Student: The target is the bacterial tRNA threonylcarbamoyladenosine biosynthesis protein TsaE.

Target sequence: MTKHTLTLHEDELEKIIALLDKNIQDRDVVVLLQGDLASGKTTLVQNYLKYNEIQSEVTSPTFCLQNVYDGDIYHYDVYNKTLEEFISLGLLEEFEKKGIHFVEWGDDTLVELLTSYGFDIIKIKIEKLENKRRYTIYA

Starting minibinder: MTLEELQARARELEAEVRRMQPDLHAEKRRRKAARARHGQDYPHPEASRQELLRMLYPALPVLERLQATRERIEAALQ

Predicted starting complex, target first:
């Protein structure tokens, strides 16, 4: 995977969205978002829709299987799920649908499993710093 | 283990994953073709989910060991 790092203030989020769009290139892709609680995972999805002029309201999908947004955009939270639970819930079949799949909390074992199964994967690590966020894209 | 031993172990585990990939990729292509023929909302029956789990279970312990080995390599390089 190719690695790229950006350290951004809150008013610079379009820069990370532009880089993400460059790496997506209109493919069907799974975007795994890694970071501590309140690091900005859901905010990244909100800004992705905003800067791509998609009107759907973004909320955290913590309590449901998935949120579905306009433009074939899907949003998942896999916090506290084992890989067996993930597969048994049918989430892998959902990832096969056309579009962009944002996954909050996916660990590196999930990344490797999905890559080995043949999905196109982008991983984004988000670290909250003092008054900035550091984004590391692996594509 | 030394850094060199960890790196050799990671290469062995990566090779083991690569040997599994042709079957995994073929299954993904088959499922994609089924959706193209029957529509994006084509349901996968529970038996198909169990088959997928059976195919992926041999890979899971290898992937877990590979990630643990990579973490040790990263720590040794810090």
């Amino acid at each position: 995977m190719t690695k790229h790092t950006l350290t951004l203030h809150e008013d610079e989020l379009e820069k990370i969205i532009a880089l993400l769009d460059k790496n997506i290139q209109d493919r069907d892709v799974v975007v795994l978002l890694q970071g501590d609680l309140a690091s900005g995972k859901t905010t990244l999805v909100q800004n992705y829709l905003k800067y791509n002029e998609i009107q759907s309201e973004v909320t955290s999908p913590t309590f449901c299987l998935q949120n579905v947004y306009d433009g074939d955009i899907y949003h998942y939270d896999v916090y506290n799920k084992t890989l067996e639970e993930f597969i048994s819930l049918g989430l892998l079949e959902e990832f096969e649908k056309k579009g962009i799949h944002f996954v909050e909390w996916g660990d590196d074992t999930l990344v490797e499993l999905l890559t080995s199964y043949g999905f196109d994967i982008i991983k984004i690590k988000i670290e909250k710093l003092e008054n900035k966020r550091r984004y590391t894209i692996y594509a | 283990m030394t850094l060199e031993e960890l790196q050799a172990r990671a290469r062995e585990l990566e090779a083991e994953v690569r040997r599994m990939q042709p079957d995994l990729h073929a299954e993904k292509r088959r499922r994609k073709a089924a959706r193209a023929r029957h529509g994006q909302d084509y349901p996968h029956p529970e038996a198909s989910r169990q088959e997928l789990l059976r195919m992926l279970y041999p890979a899971l312990p290898v992937l877990e060991r590979l990630q643990a080995t990579r973490e040790r390599i990263e720590a040794a390089l810090q």

All structures and binding effects here are computed predictions, not measurements.

What consequence do the binder mutations Q40→E, L52→I and L56→W have for binding?

Tutor: Predicted binding becomes much weaker. Loop residue Q40 originally hydrogen-bonds to target Y74 and the K98 backbone, while in helix 2, L52 meets target L92 and Y117, and L56 meets I87. The mutant has no reliable placement, so I cannot single out a cause. The starting design remains the running best.

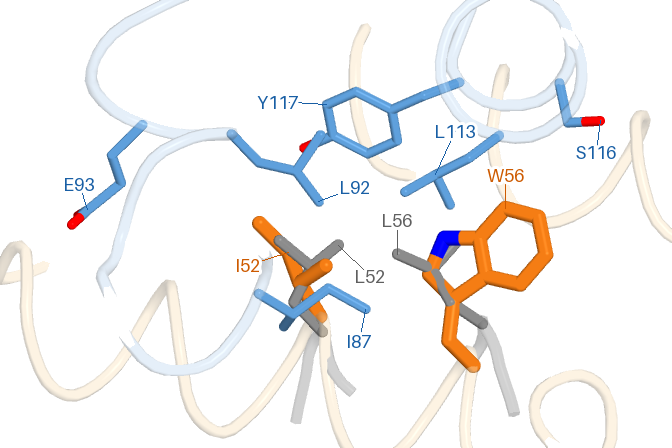
L56→W and L52→I near target I87, L92 and Y117, with old side chains gray, new ones orange and target residues blue. In every panel, a dashed line is a polar contact in that particular model; the discussion ignores those that don't recur across predictions.

Student: Gain, loss or no change from L53→K?

Tutor: A large predicted gain. Position 53 trades target I87 for S88, and binder Y57 now touches I87 and hydrogen-bonds to S88, although binder R31 loses its salt bridge to target E93. Lysine may suit this polar edge better than leucine. This becomes the running best.

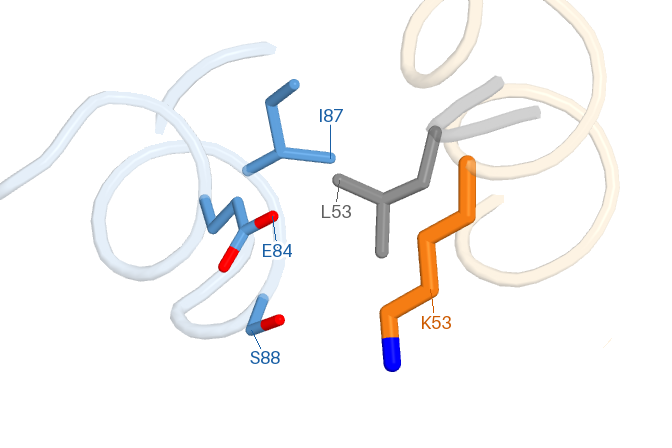
L53→K beside target E84, I87 and S88.

Student: In what direction, if any, would E27→M, K28→F and Y57→F move binding?

Tutor: Upward, by prediction. In helix 1, M27 rests against target Y117, where glutamate had no steady contact. F28 covers target Y117, G118 and F119 as lysine did, perhaps matching that aromatic patch better. F57 keeps target E84 and I87 but gives up the S88 hydrogen bond. The credit cannot be divided, and all three carry forward.

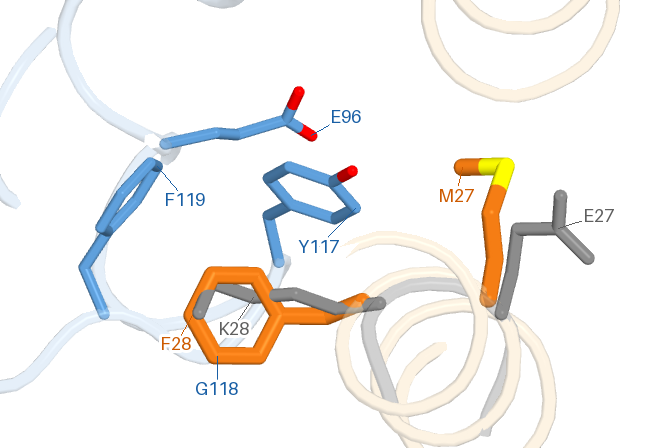
K28→F and E27→M near target Y117, G118 and F119.

Student: Are H25→R, R31→H and P58→A harmful or helpful?

Tutor: Helpful together, in the model. R25 keeps histidine's hydrogen bonds to the target backbone at T115 and S116. H31 replaces a salt bridge to target E96 with a hydrogen bond, and still bonds to Y117. Position 58 makes no steady contact either way, though alanine generally suits a helix better than proline. This is the new running best.

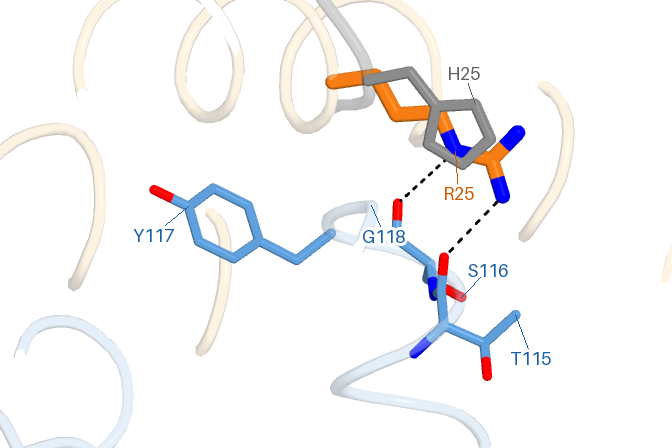
H25→R beside target T115 and S116.

Student: Does the mutant with V17→Y, H31→G and E64→I retain, exceed or fall short of the running best?

Tutor: It falls far short in predicted binding. Y17 hydrogen-bonds to target S116, which valine only grazed, and I64 removes a like charge near target E84. But G31 loses the hydrogen bonds to target E96 and Y117, and glycine may also loosen the helix.

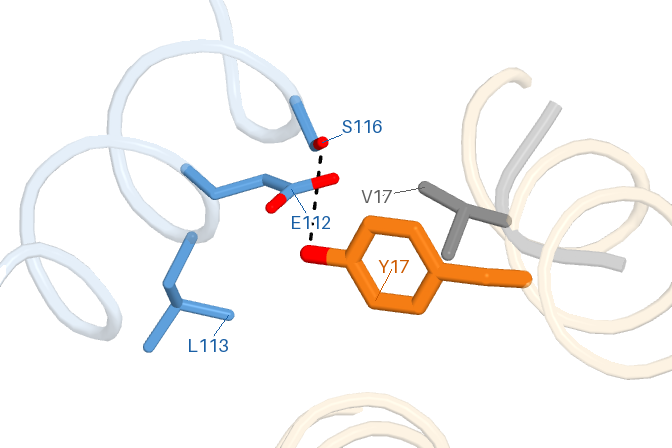
V17→Y near target E112, L113 and S116.

Student: What does F28→H do to binding?

Tutor: Predicted binding is essentially unchanged. Histidine covers the same target residues, Y117, G118 and F119, and adds a hydrogen bond to the Y117 backbone, while binder H31 loses its bond to that tyrosine. A polar ring apparently serves too. F28 stays.

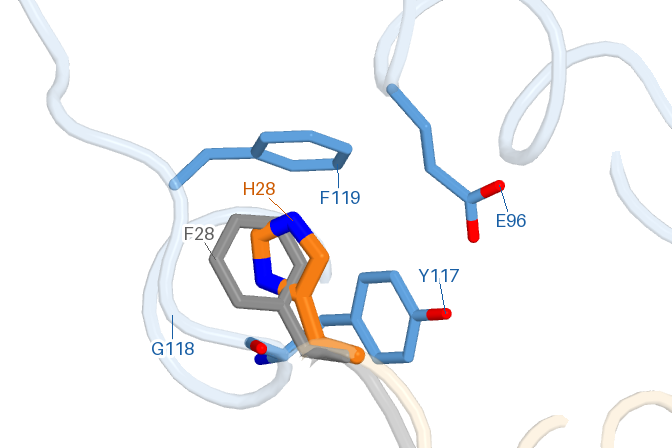
F28→H against target Y117, G118 and F119.

Student: Gain, loss or no change from F28→V?

Tutor: A large predicted loss. Of that target patch, valine reaches only F119, and binder M27 and H31 also lose hold of target Y117. The position seems to need a longer reach.

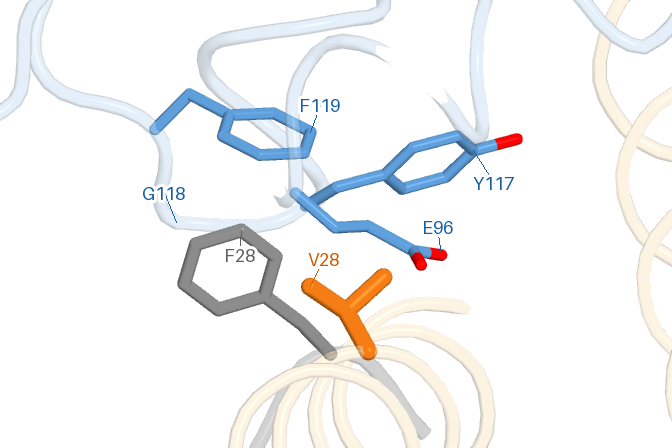
F28→V near target Y117, G118 and F119.

Student: Which way, if any, would L24→R move binding?

Tutor: Sharply downward, by prediction. Leucine lies against target S116 and Y117, whereas the arginine mutant cannot be placed with confidence. A long, charged side chain probably fits poorly in that space.

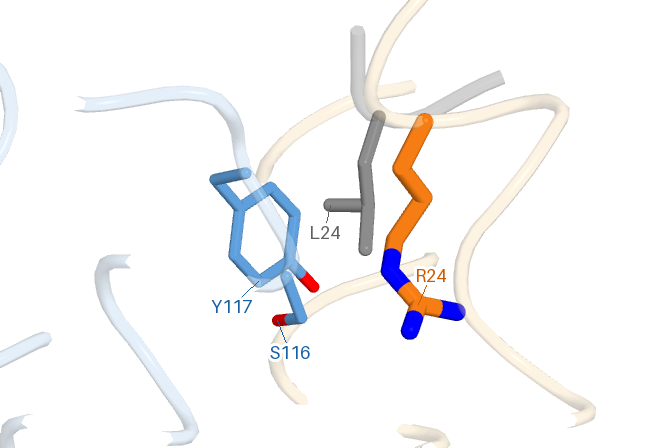
L24→R beside target S116 and Y117.

Student: Is R25→K harmful or helpful?

Tutor: Roughly neutral in the model. Lysine gives up the hydrogen bonds to the target's T115 and S116 backbone and leans on S116 and G118 instead, so those bonds look dispensable. R25 stays.

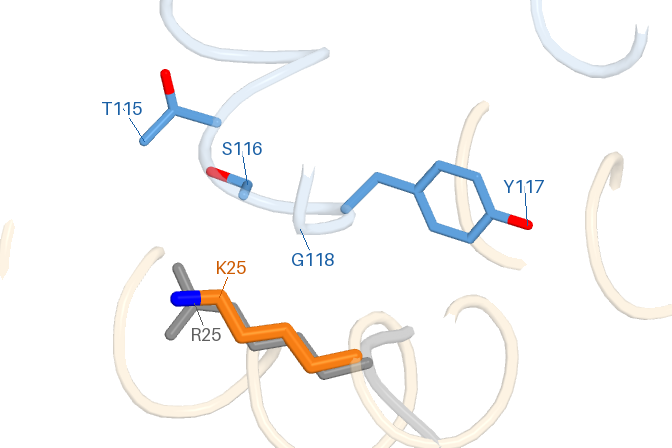
R25→K near target T115, S116 and G118.

Student: How does M27→L compare with the running best?

Tutor: It retains about the same predicted binding. Leucine only brushes target Y117, suggesting that methionine's closer contact adds little. M27 stays.

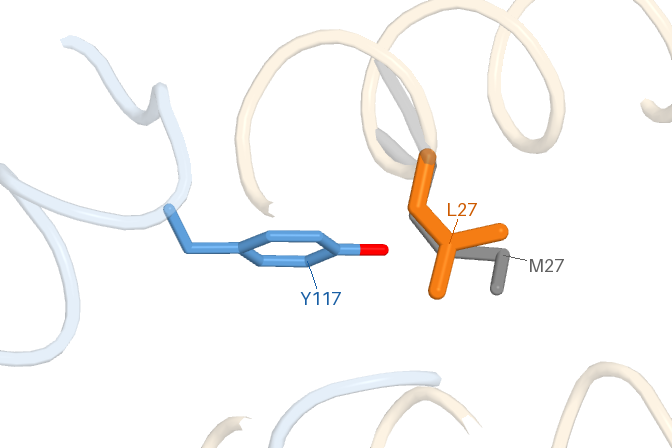
M27→L beside target Y117.

Student: What follows from R35→K, L52→I and L60→M?

Tutor: Much weaker predicted binding. In the running best, R35 forms a salt bridge with target E96 and bonds to the E93 backbone, L52 touches target Y117, and L60 sits against L83, E84 and I87. The substitutions look conservative, yet no dependable complex emerges to explain the drop.

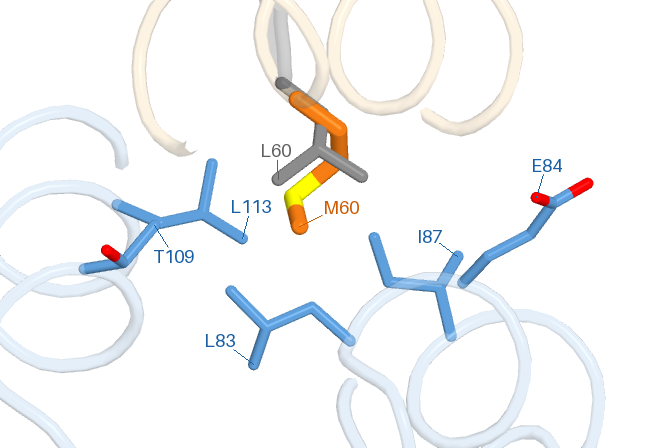
L60→M near target L83, E84 and I87.

Student: Gain, loss or no change from F28→R, H31→R and F57→I?

Tutor: No real change is predicted. R28 still reaches target Y117 and F119 and adds a salt bridge to E96. R31 trades its hydrogen bonds for salt bridges to target E93 and E96, and I57 keeps E84 and I87. Binder K32 loses its links to target D28 and E96, perhaps offsetting the new pairs. The running best stands.

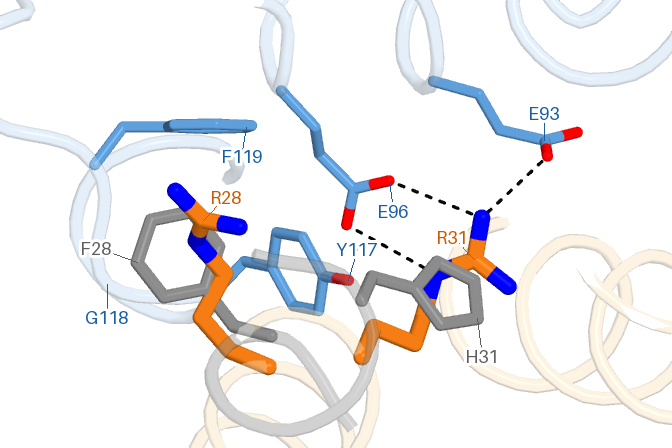
F28→R and H31→R near target E93, E96, Y117 and F119.

Student: Where would R35→K, L52→V and F57→G move binding?

Tutor: Far downward, by prediction. K35 keeps the salt bridge to target E96 but not the E93 backbone bond. V52 meets target I87 instead of Y117, and G57 loses E84 and I87. The whole binder shifts, possibly because the smaller side chains no longer brace helix 2.

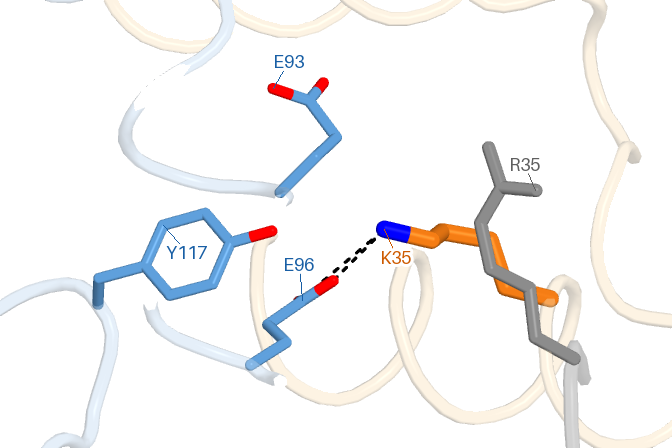
R35→K near target E93 and E96, with the old binder laid onto the new pose.

Student: Are L60→R, L63→Q and Q67→D harmful or helpful?

Tutor: Very harmful in the model, which finds no trustworthy arrangement. L60 had covered target L83, E84 and I87, L63 met E112 and L113, and Q67 met D108 and T109. Losing the leucines' nonpolar contact could hurt, as could placing aspartate near target D108.

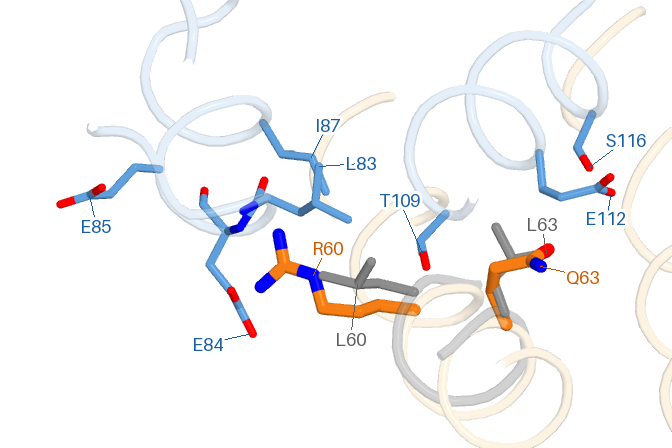
L60→R and L63→Q near target L83, I87 and E112, with the mutant laid onto the earlier design's pose.

Student: Does M27→W retain, exceed or fall short of the running best?

Tutor: It falls far short in predicted binding. Tryptophan leaves target Y117 and only skims E93 and E96, while binder H31 loses its hydrogen bond to E96. Since leucine is tolerated with little Y117 contact, bulk disturbing the neighbors is the likelier cause.

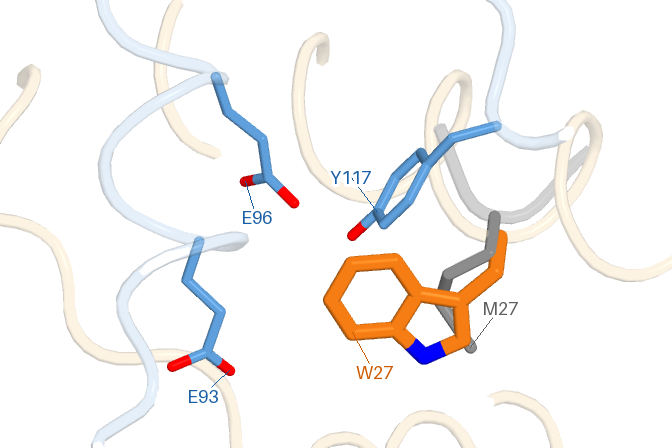
M27→W near target E93, E96 and Y117.

Student: What consequence does L63→I have?

Tutor: Practically none for predicted binding. Isoleucine keeps target E112 and L113 and also touches T109, so a similar hydrophobic side chain seems to do the same job. L63 stays.

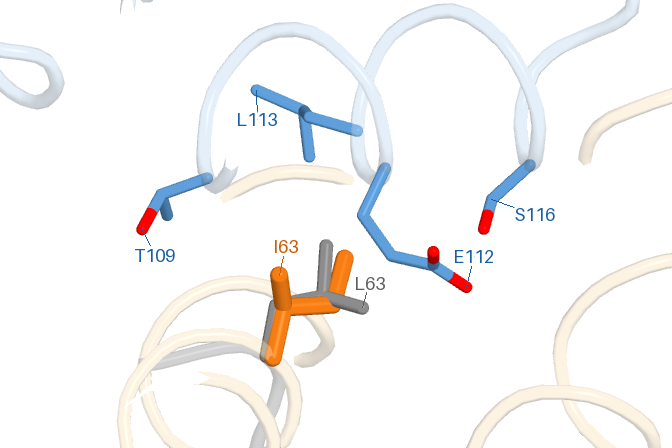
L63→I beside target T109, E112 and L113.

Student: Gain, loss or no change from D41→K, L56→E and F57→L?

Tutor: A large predicted loss. In the loop, K41 forfeits the salt bridge to target K97. E56 hydrogen-bonds to target Y117 and still touches I87, but loses L92 and L113, and L57 loses I87. A charge in that greasy patch is plausibly costly, though its effect is not isolated.

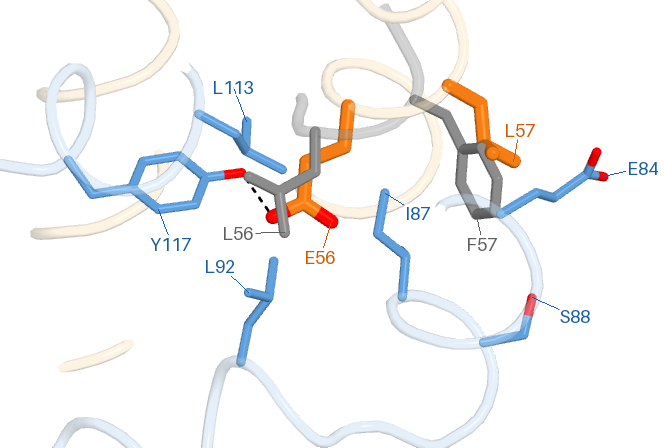
L56→E and F57→L near target I87, L92, L113 and Y117.

Student: In what direction would Q40→F, K53→F and L63→R move binding?

Tutor: Steeply downward, by prediction, with no credible binding position to inspect. Phenylalanine side chains cannot reproduce the hydrogen bonds from Q40 and K53 to the target backbone at K98 and S88, and R63 would bring a charge toward target L113. Any of these could contribute.

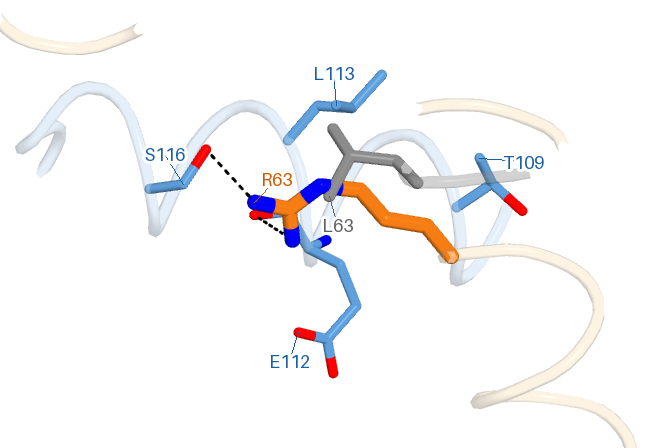
L63→R near target E112 and L113.

Student: Are K32→Q, Q40→N and L56→Y harmful or helpful?

Tutor: Very harmful, as modelled. Q32 loses the salt bridge to target D28 and the bond to the E96 backbone, whereas N40 preserves glutamine's contacts and adds a bond to target Y74. Y56 keeps target I87 and L92 but loses L113, and binder M27, F28 and H31 lose contacts with target Y117. Lost charge and added bulk are both suspects.

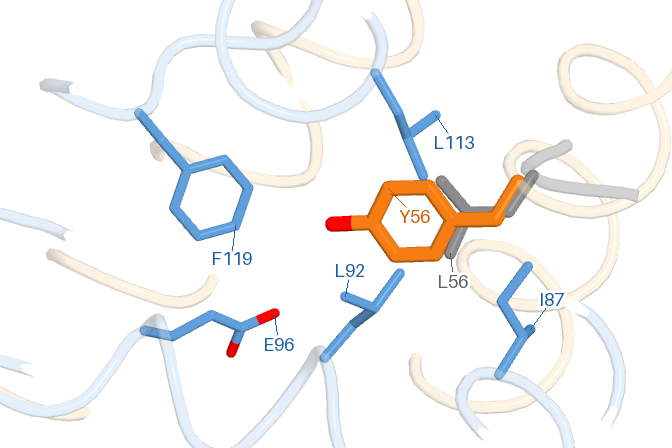
L56→Y near target I87, L92 and L113.

Student: Which design is best overall?

Tutor: The one carrying H25→R, E27→M, K28→F, R31→H, L53→K, Y57→F and P58→A. Its modelled interface is confident, and its predicted binding is far better than at the start.

Final sequence: MTLEELQARARELEAEVRRMQPDLRAMFRRHKAARARHGQDYPHPEASRQELKRMLFAALPVLERLQATRERIEAALQ

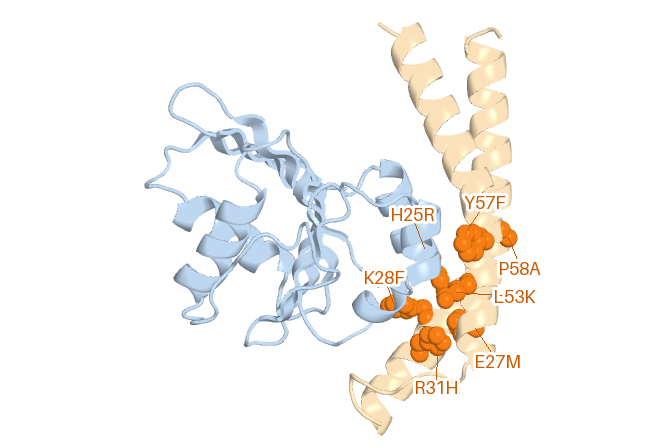
The final complex, with the target pale blue, the binder pale orange and side chains that differ from the start as orange spheres.

Student: So what does this target want from a binder?

Tutor: The predictions favor helix 1 fitting closely around target S116 through F119, with leucine at binder position 24, methionine or leucine at 27, and a ring or long side chain at 28. Arginine and lysine both serve at 25.

On helix 2, they favor lysine at 53 beside target S88, the clearest single improvement. They also favor moderately sized hydrophobic residues at 52, 56, 57, 60 and 63, facing target L83, I87, L92, L113 and Y117. Polar partners complete the interface: histidine or arginine at 31, with K32 and R35, around target E96, and Q40 and D41 near target K97 and K98. The evidence for these hydrophobic and polar groups comes mostly from combined mutations, so it is less certain.

The predictions argue against arginine at 24, tryptophan at 27 and valine at 28. More tentatively, they disfavor glycine at helical contact positions, and charges or large rings at 56.